Researcher: The target is an HVO-0163 N-terminal HTH domain-containing protein from Pyrobaculum, possibly just one domain of it. Its sequence is MTGASILHYLRTCPGPHFRELVRELSLPVGTAQYWVTKLLQTREIYVVDLAQRPRYFPSGLDEVTAAAIYVVREARLRPSVVRQLATYVSREALRRAVAYPCVQRDLVDVFMELFWQL

The site spans a strand at Tyr46 to Val48, loop residues including Leu50 and Ser59, and helical surfaces around Glu63, Ala67 and Tyr88. The starting antibody Fv is VH: EVKLLESGPGLVAPSESLSITCTISGFSLTNFSVSWIRQPPGKGLEWLGVIWSDGNKAFNSLFKSRLSITRDNSKSQVFLEMDSLQTDDTAMYYCAKLALFRIINYWGQGTSVTVSS VL: EIVMTQSPKFMSTSIGDRVNITCKATQNIKGPVTWYQQKPGQSPQALIFLASQRFTGVPARFTGSGSGTDFTLTINNVKSEDLADYFCLQNRNGLMTFGSGTKLEIK

This is the structural model for those sequences.
């Protein structure tokens, strides 16, 4: 049940940090850690740990779309990184990424934050 | 924990073929791609080719006619085959995991191949 | 058909020094540069991705910069464990080219 809820969330909102996953599903940390570990072991999800804050993705999501999602979601946390990363994401991949509503909201939040910081 | 381990023949006679197996753990070959790289003694790194997570392949044009890369997803293994070896193919051979953005983030320990009679 | 040329080919430095290693491409690579460290007798290990981002566990004294055709790895406050070969990598569309390499020696 909890594992299926995590997997469903990741299929509809891919690329969260562990902390975001816990918050959005209102899970106890220990319970979330157990099921994330299980889903990784069964290869139902995968993790991207390039920097110190891993992001989680459902298996079957292609690398190119996942990279675009990574860029958008990381940009919300580190706008200075966006310029460097954006050169590596195609327009087509970005379109697929923003088809996920949570990714689209993150992109909008980045633009609102950049232009309305006063 | 991500690991890659290369296993090869060690010694190969000139004009013969090379086969190396890369056994991986800690990730799925259907989610992440694997590249092959070699390093001749005392020299730099040479990219050989890649097998993508979808099973498609790309090769360095200098080696393309002699290379084959295949995989067995159920065994978590990637295979490199190279034909018509010569003494200048003597090198340490590595397999490596790609992360997003086609970045190599984990390397195997390498396996030494010597081409000599 | 991109060539990545590193400078210097060899460098001898003292502990505490600041070292710059450059990587120059023959054309705009339109992709990230990644930096690798290879200690004697070891396989390469990742240092910097996307030109300037440190991989997990990489000390802050390693920094990366540059864009287009010119990229730099900087090692601040060099330590004895930094004795290694250093390589840049370009990966435009999965067609990869390693830099020519830089050997760093510690006096």
């Amino acid at each position: 049940m909890t594992g299926a809820s995590i997997l469903h969330y990741l299929r509809t909102c891919p690329g969260p940090h562990f902390r975001e996953l816990v918050r959005e599903l209102s899970l106890p940390v220990g319970t979330a850690q157990y099921w994330v570990t299980k889903l990784l072991q069964t290869r139902e999800i995968y993790v991207v740990d390039l920097a110190q804050r891993p992001r989680y993705f459902p298996s079957g999501l292609d690398e190119v779309t996942a990279a675009a999602i990574y860029v958008v979601r990381e940009a919300r946390l580190r706008p200075s990184v966006v310029r460097q990363l954006a050169t590596y994401v195609s327009r087509e991949a970005l379109r697929r990424a923003v088809a996920y509503p949570c990714v689209q909201r993150d992109l909008v939040d980045v633009f609102m934050e950049l232009f309305w910081q006063l | 924990e991500v690991k890659l381990l290369e296993s090869g023949p060690g010694l190969v006679a000139p004009s013969e073929s090379l086969s190396i197996t890369c056994t991986i753990s800690g990730f799925s070959l259907t989610n992440f791609s694997v590249s092959w790289i070699r390093q001749p003694p005392g020299k730099g790194l040479e990219w050989l080719g890649v097998i993508w997570s979808d099973g498609n392949k790309a090769f360095n044009s200098l080696f393309k006619s002699r290379l084959s890369i295949t995989r067995d997803n159920s065994k978590s293994q990637v295979f490199l085959e190279m034909d018509s070896l010569q003494t200048d193919d003597t090198a340490m051979y590595y397999c490596a995991k790609l992360a997003l953005f086609r970045i190599i983030n984990y390397w195997g320990q390498g396996t030494s191949v010597t081409v000599s009679s | 058909e991109i060539v990545m040329t590193q400078s210097p080919k060899f460098m001898s430095t003292s502990i505490g020094d600041r070292v710059n290693i450059t990587c120059k491409a023959t054309q705009n690579i339109k992709g990230p540069v990644t930096w690798y460290q290879q200690k004697p007798g070891q396989s390469p290990q990742a240092l910097i991705f996307l030109a300037s981002q440190r991989f997990t566990g990489v000390p802050a004294r390693f920094t990366g910069s540059g864009s287009g055709t010119d990229f730099t790895l900087t090692i601040n406050n060099v330590k004895s464990e930094d004795l290694a070969d250093y390589f840049c990598l370009q990966n435009r569309n999965g067609l990869m080219t390693f830099g020519s390499g830089t050997k760093l020696e510690i006096k």

Numbering is sequential along each chain. H: and L: mark the antibody's heavy and light chains, and target residues have no prefix.

Modeller: All structures and binding effects here are model predictions, so experiments might show something different.

Researcher: What does L:Ser52Asp do in CDR-L2?

Modeller: The serine hydrogen-bonds to Gln84. The candidate is predicted to bind better and becomes the parent. Aspartate only grazes Gln84, while L:Thr56 trades a backbone hydrogen bond with Leu50 for a bond to Asp49. The benefit may be indirect, since the new side chain's contacts don't explain it.

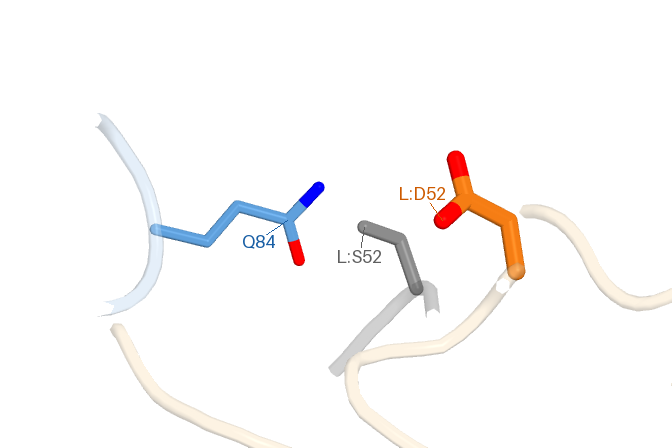
L:Ser52Asp beside Gln84, with the old side chain gray, the new one orange and target residues blue. Throughout, dashed lines are the polar contacts of just the one model drawn; some don't hold up in repeat predictions, and the text doesn't count them.

Researcher: And H:Asn31His in CDR-H1?

Modeller: The parent's asparagine rests against Tyr46. Histidine scores far below it and is dropped. It still meets Tyr46 and also touches and hydrogen-bonds to Ser59, so the contacts leave the decline unexplained.

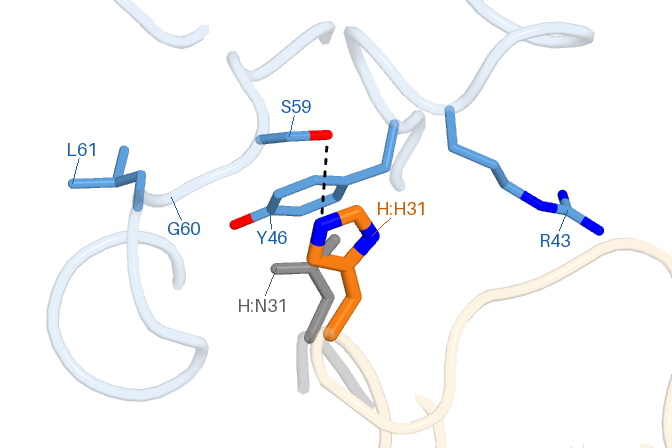
H:Asn31His with Arg43, Tyr46, Ser59, Gly60 and Leu61.

Researcher: What about H:Phe101Leu in CDR-H3?

Modeller: The ring lies on a hydrophobic patch of Leu50, Ala67, Tyr70, Val71 and Leu85. The substitution is predicted to be harmless but no real gain, so the parent stays. Leucine contacts Tyr70 and Tyr88, while H:Leu100 picks up Phe57 and L:Leu50 picks up Tyr88. Such rearrangements may compensate for the lost ring.

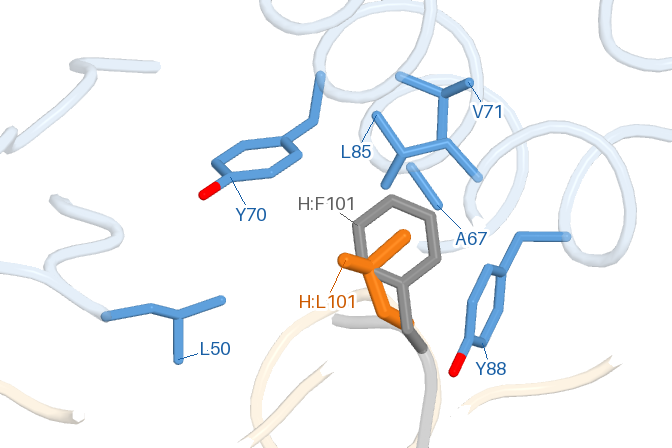
H:Phe101Leu among Leu50, Ala67, Tyr70, Val71, Leu85 and Tyr88.

Researcher: How does H:Phe101Met/L:Leu50Ile/L:Phe55Met/L:Arg92His fare?

Modeller: H:Phe101 covers that patch, L:Leu50 sits against Gln84 and Leu85, L:Phe55 brushes the target's Leu50, and L:Arg92 has no steady contact. The set is expected to reduce affinity sharply and is discarded. No reliable pose emerges. Reshaping several nonpolar contacts may spoil the fit, but no single substitution can be blamed.

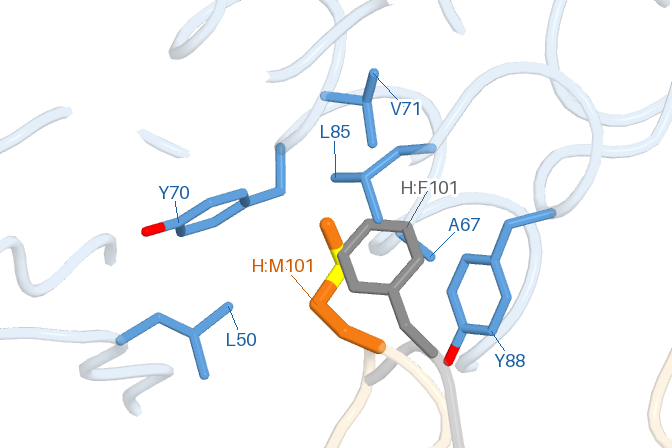
H:Phe101Met with Leu50, Ala67, Tyr70, Val71, Leu85 and Tyr88.

Researcher: What happens with L:Asp52Ser/L:Thr56Ser?

Modeller: L:Asp52 grazes Gln84, while L:Thr56 leans on Gln52 and hydrogen-bonds to its backbone and to Asp49. This candidate is predicted to bind worse and isn't kept. L:Ser52 still grazes Gln84, and L:Ser56 keeps the Gln52 packing but loses both bonds. Threonine's methyl may help orient its hydroxyl, though the reversion at L:52 could also contribute.

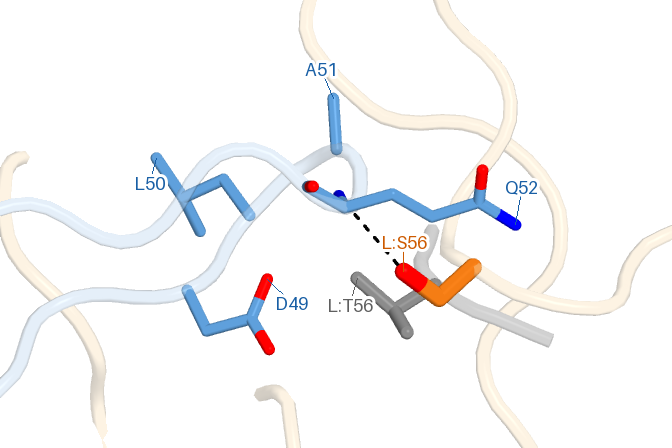
L:Thr56Ser beside Asp49, Leu50, Ala51 and Gln52.

Researcher: And H:Ala99Tyr/L:Gln53Trp?

Modeller: The alanine lightly touches Leu50 and Glu63. The glutamine hydrogen-bonds to Arg78 and lies against Val81. The pair scores far below the parent, which stands. The antibody can't be placed confidently, perhaps because one or both rings crowd the interface. Tryptophan also lacks the carbonyl that can accept a bond from arginine.

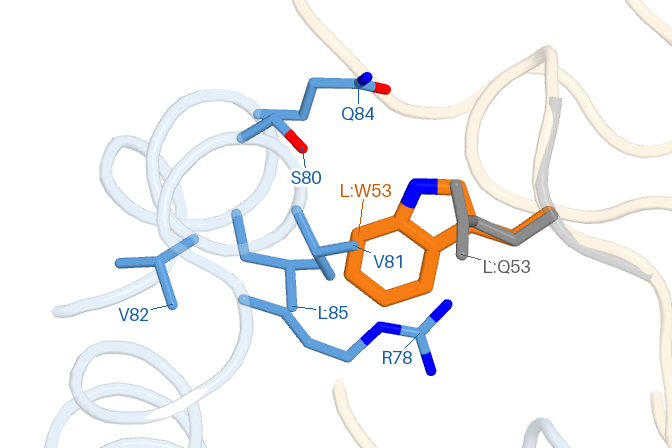
L:Gln53Trp overlaid on the parent's pose, with Arg78, Ser80, Val81, Val82, Gln84 and Leu85.

Researcher: What does H:Phe32Met do on its own?

Modeller: The phenylalanine sits on Tyr46 and Val48 of the strand. Replacing it is predicted to be very harmful, so it stays. The methionine candidate has no dependable pose. Both side chains are hydrophobic, which suggests that the flat, rigid ring supplies a fit that a flexible chain can't.

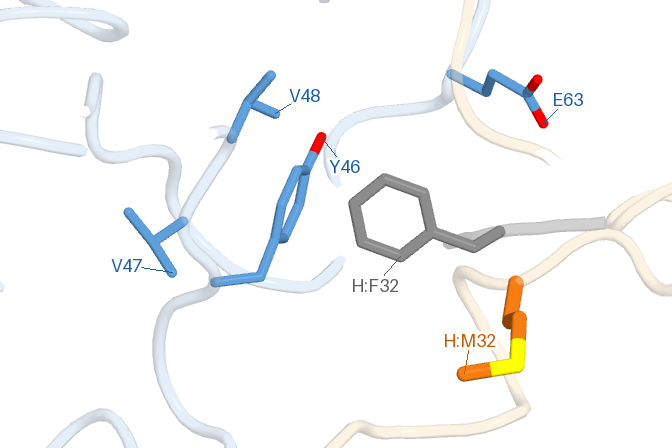
H:Phe32Met overlaid on the parent's pose, with Tyr46, Val47, Val48 and Glu63.

Researcher: How about H:Ala99Leu/H:Phe101Gln?

Modeller: H:Ala99 skims Leu50 and Glu63, and H:Phe101 occupies the hydrophobic patch. The candidate is predicted to bind much worse and is set aside. Its placement is uncertain. Burying a polar amide on that patch is probably costly, though leucine may also be too long for H:99.

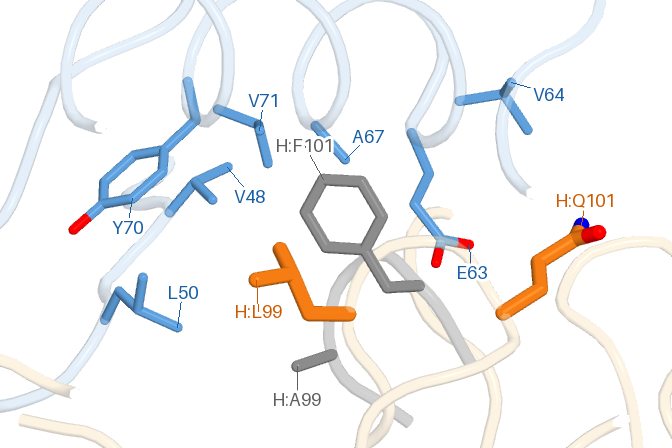
H:Ala99Leu/H:Phe101Gln with Val48, Leu50, Glu63, Val64, Ala67, Tyr70 and Val71.

Researcher: And H:Asn31His/H:Ala99Val?

Modeller: The asparagine contacts Tyr46, and the alanine only just reaches Leu50 and Glu63. Together the substitutions are expected to enhance affinity, and this becomes the parent. Histidine lies against Tyr46 and Ser59, and valine against Val48 and Leu50. CDR-H3 also shifts: H:Phe101 leaves Tyr70 and gains Glu63 and Val64, H:Leu100 leaves Glu63 and Ala66, and H:Arg102 reaches Tyr88.

Histidine alone scored far below the same parent, so valine makes the difference in this background, possibly by filling a small hydrophobic gap and reseating the loop. Its effect without histidine is unknown.

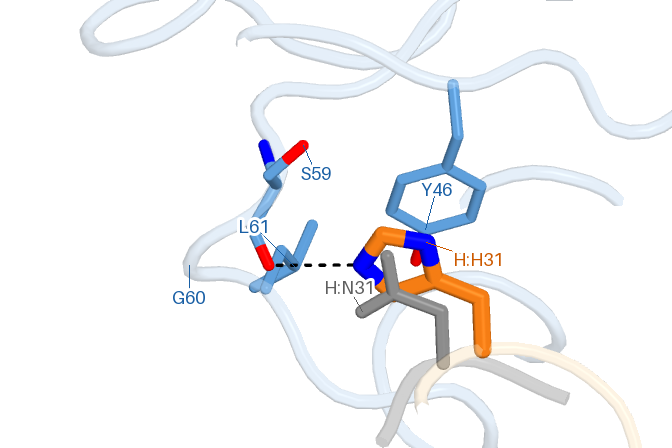
H:Asn31His with Tyr46, Ser59, Gly60 and Leu61.

Researcher: What comes of H:Asn56Lys/H:Ala58Leu/H:Phe101Leu/L:Asp52Ser?

Modeller: H:Asn56 and H:Ala58 in CDR-H2 make no steady target contact. H:Phe101 now rests on Glu63, Val64 and Ala67, and L:Asp52 grazes Gln84. The candidate scores above the parent and replaces it. H:Leu101 keeps the ring's partners, again suggesting that aromaticity is dispensable there. The other new residues have no lasting target contact, so the gain has no clear source.

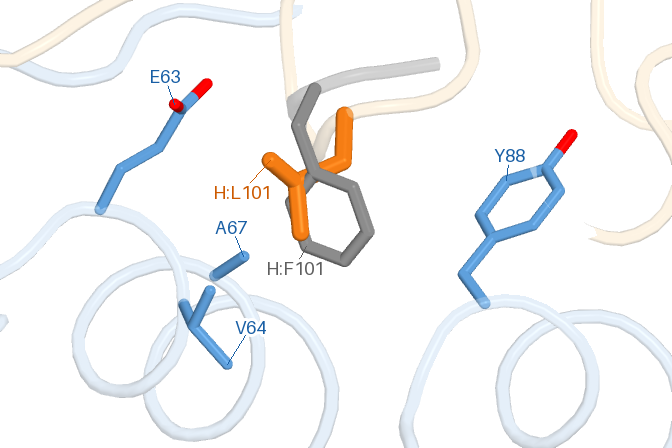
H:Phe101Leu with Glu63, Val64, Ala67 and Tyr88.

Researcher: What about H:Ser53Tyr/L:Pro32Leu?

Modeller: The serine touches and hydrogen-bonds to Glu63, while the proline nestles against Gln84 and Tyr88. The pair is predicted to be very harmful and isn't adopted. No convincing pose forms. Tyrosine would put its hydroxyl much farther out, and losing proline may loosen CDR-L1. Either could be responsible.

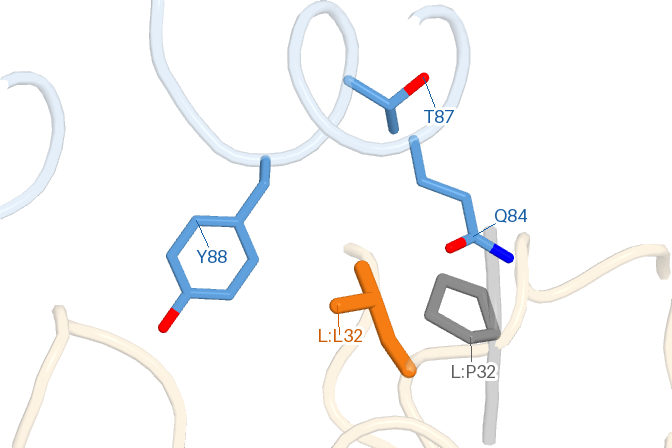
L:Pro32Leu beside Gln84, Thr87 and Tyr88.

Researcher: And H:His31Arg/H:Val99Asn/L:Gly31Asp/L:Pro32Arg?

Modeller: H:His31 contacts Tyr46 and Ser59, bonding to the latter's backbone. H:Val99 now only brushes Val48, Asp49 and Leu50. L:Gly31 skims Thr87, and L:Pro32 meets Gln84 and Tyr88. Predicted binding is much worse, leaving the parent in place. The pose is unresolved. Adding charged and polar groups at close contacts may be costly, but their effects can't be separated.

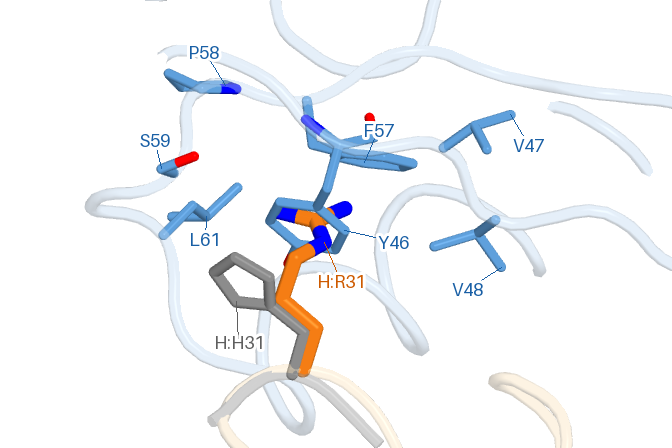
H:His31Arg overlaid on the parent's pose, with Tyr46, Val47, Val48, Phe57, Pro58, Ser59 and Leu61.

Researcher: How does H:Leu101Arg/L:Gln53Asn do?

Modeller: The leucine lies along Glu63, Val64 and Ala67, and the glutamine hydrogen-bonds to Arg78. This pair is expected to reduce affinity greatly and is dropped. There is no trustworthy pose. Arginine could in principle pair with Glu63, but its charge may sit poorly beside Val64 and Ala67. The shorter asparagine may also fail to reach Arg78.

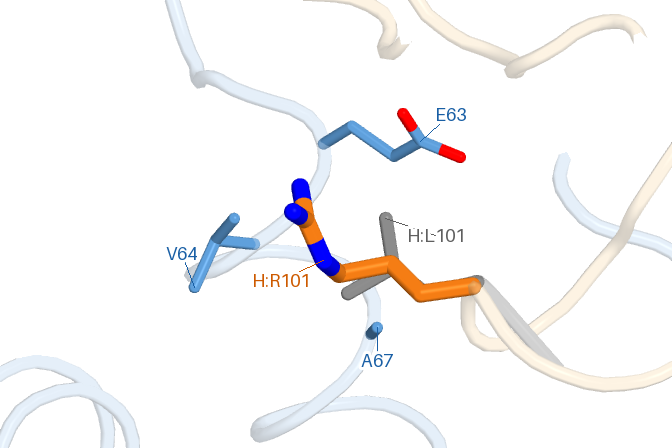
H:Leu101Arg overlaid on the parent's pose, with Glu63, Val64 and Ala67.

Researcher: And H:Ser28Leu/H:His31Ile/H:Ser33Tyr/L:Pro32Phe?

Modeller: H:Ser28 grazes Arg43, H:His31 engages Tyr46 and Ser59, H:Ser33 hydrogen-bonds to Glu63, and L:Pro32 touches Gln84 and Tyr88. The candidate scores far below the parent, which is retained. Its binding mode is uncertain. Added bulk and lost hydrogen bonds are plausible causes, though neither is isolated.

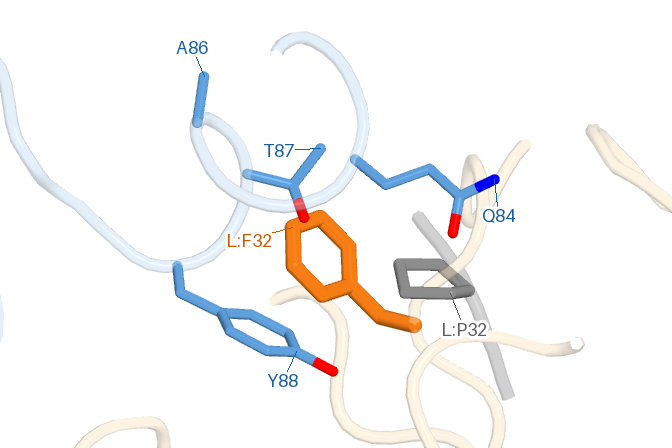
L:Pro32Phe overlaid on the parent's pose, with Gln84, Ala86, Thr87 and Tyr88.

Researcher: Which design is best overall?

Modeller: The one carrying H:Asn31His/H:Asn56Lys/H:Ala58Leu/H:Ala99Val/H:Phe101Leu, with the light chain back to its starting sequence. It is predicted to bind far better than the start, with a confidently modelled interface. Its sequence is VH: EVKLLESGPGLVAPSESLSITCTISGFSLTHFSVSWIRQPPGKGLEWLGVIWSDGKKLFNSLFKSRLSITRDNSKSQVFLEMDSLQTDDTAMYYCAKLVLLRIINYWGQGTSVTVSS VL: EIVMTQSPKFMSTSIGDRVNITCKATQNIKGPVTWYQQKPGQSPQALIFLASQRFTGVPARFTGSGSGTDFTLTINNVKSEDLADYFCLQNRNGLMTFGSGTKLEIK

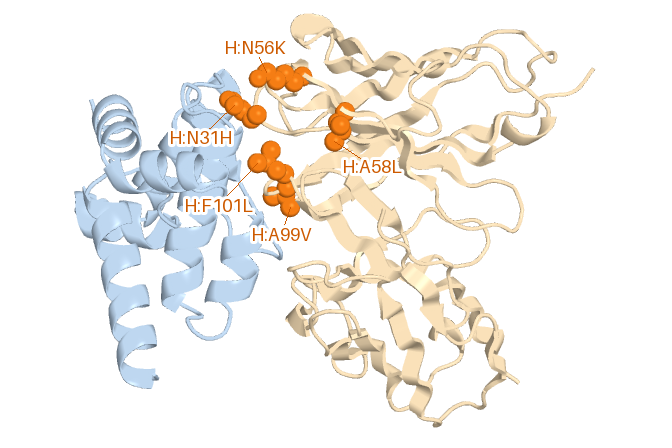
The final complex, with the target pale blue, the binder pale orange and side chains that differ from the start as orange spheres.

Researcher: So what does this target want from a binder?

Modeller: The predictions favor a hydrophobic centre. That means an aromatic H:Phe32 on Tyr46 and Val48, leucine or phenylalanine at H:101 against Val64 and Ala67, and H:Leu100, H:Ile103 and L:Leu50 around Tyr88. L:Phe49 and L:Phe55 cover the target's Leu50, and H:His31 is favored when paired with a compact H:Val99.

Around that centre, they favor keeping the polar contacts: H:Ser33 and H:Ser53 to Glu63, L:Gln53 to Arg78, and L:Thr56 to the loop at Ala51 and Gln52.

The clearest single substitutions to avoid are methionine at H:32 and histidine at H:31 while H:99 is still alanine. Polar residues at H:101, bulk at H:99 or at the Glu63-binding serines, and replacing L:Pro32 also look unfavorable, though that evidence comes only from combined substitutions.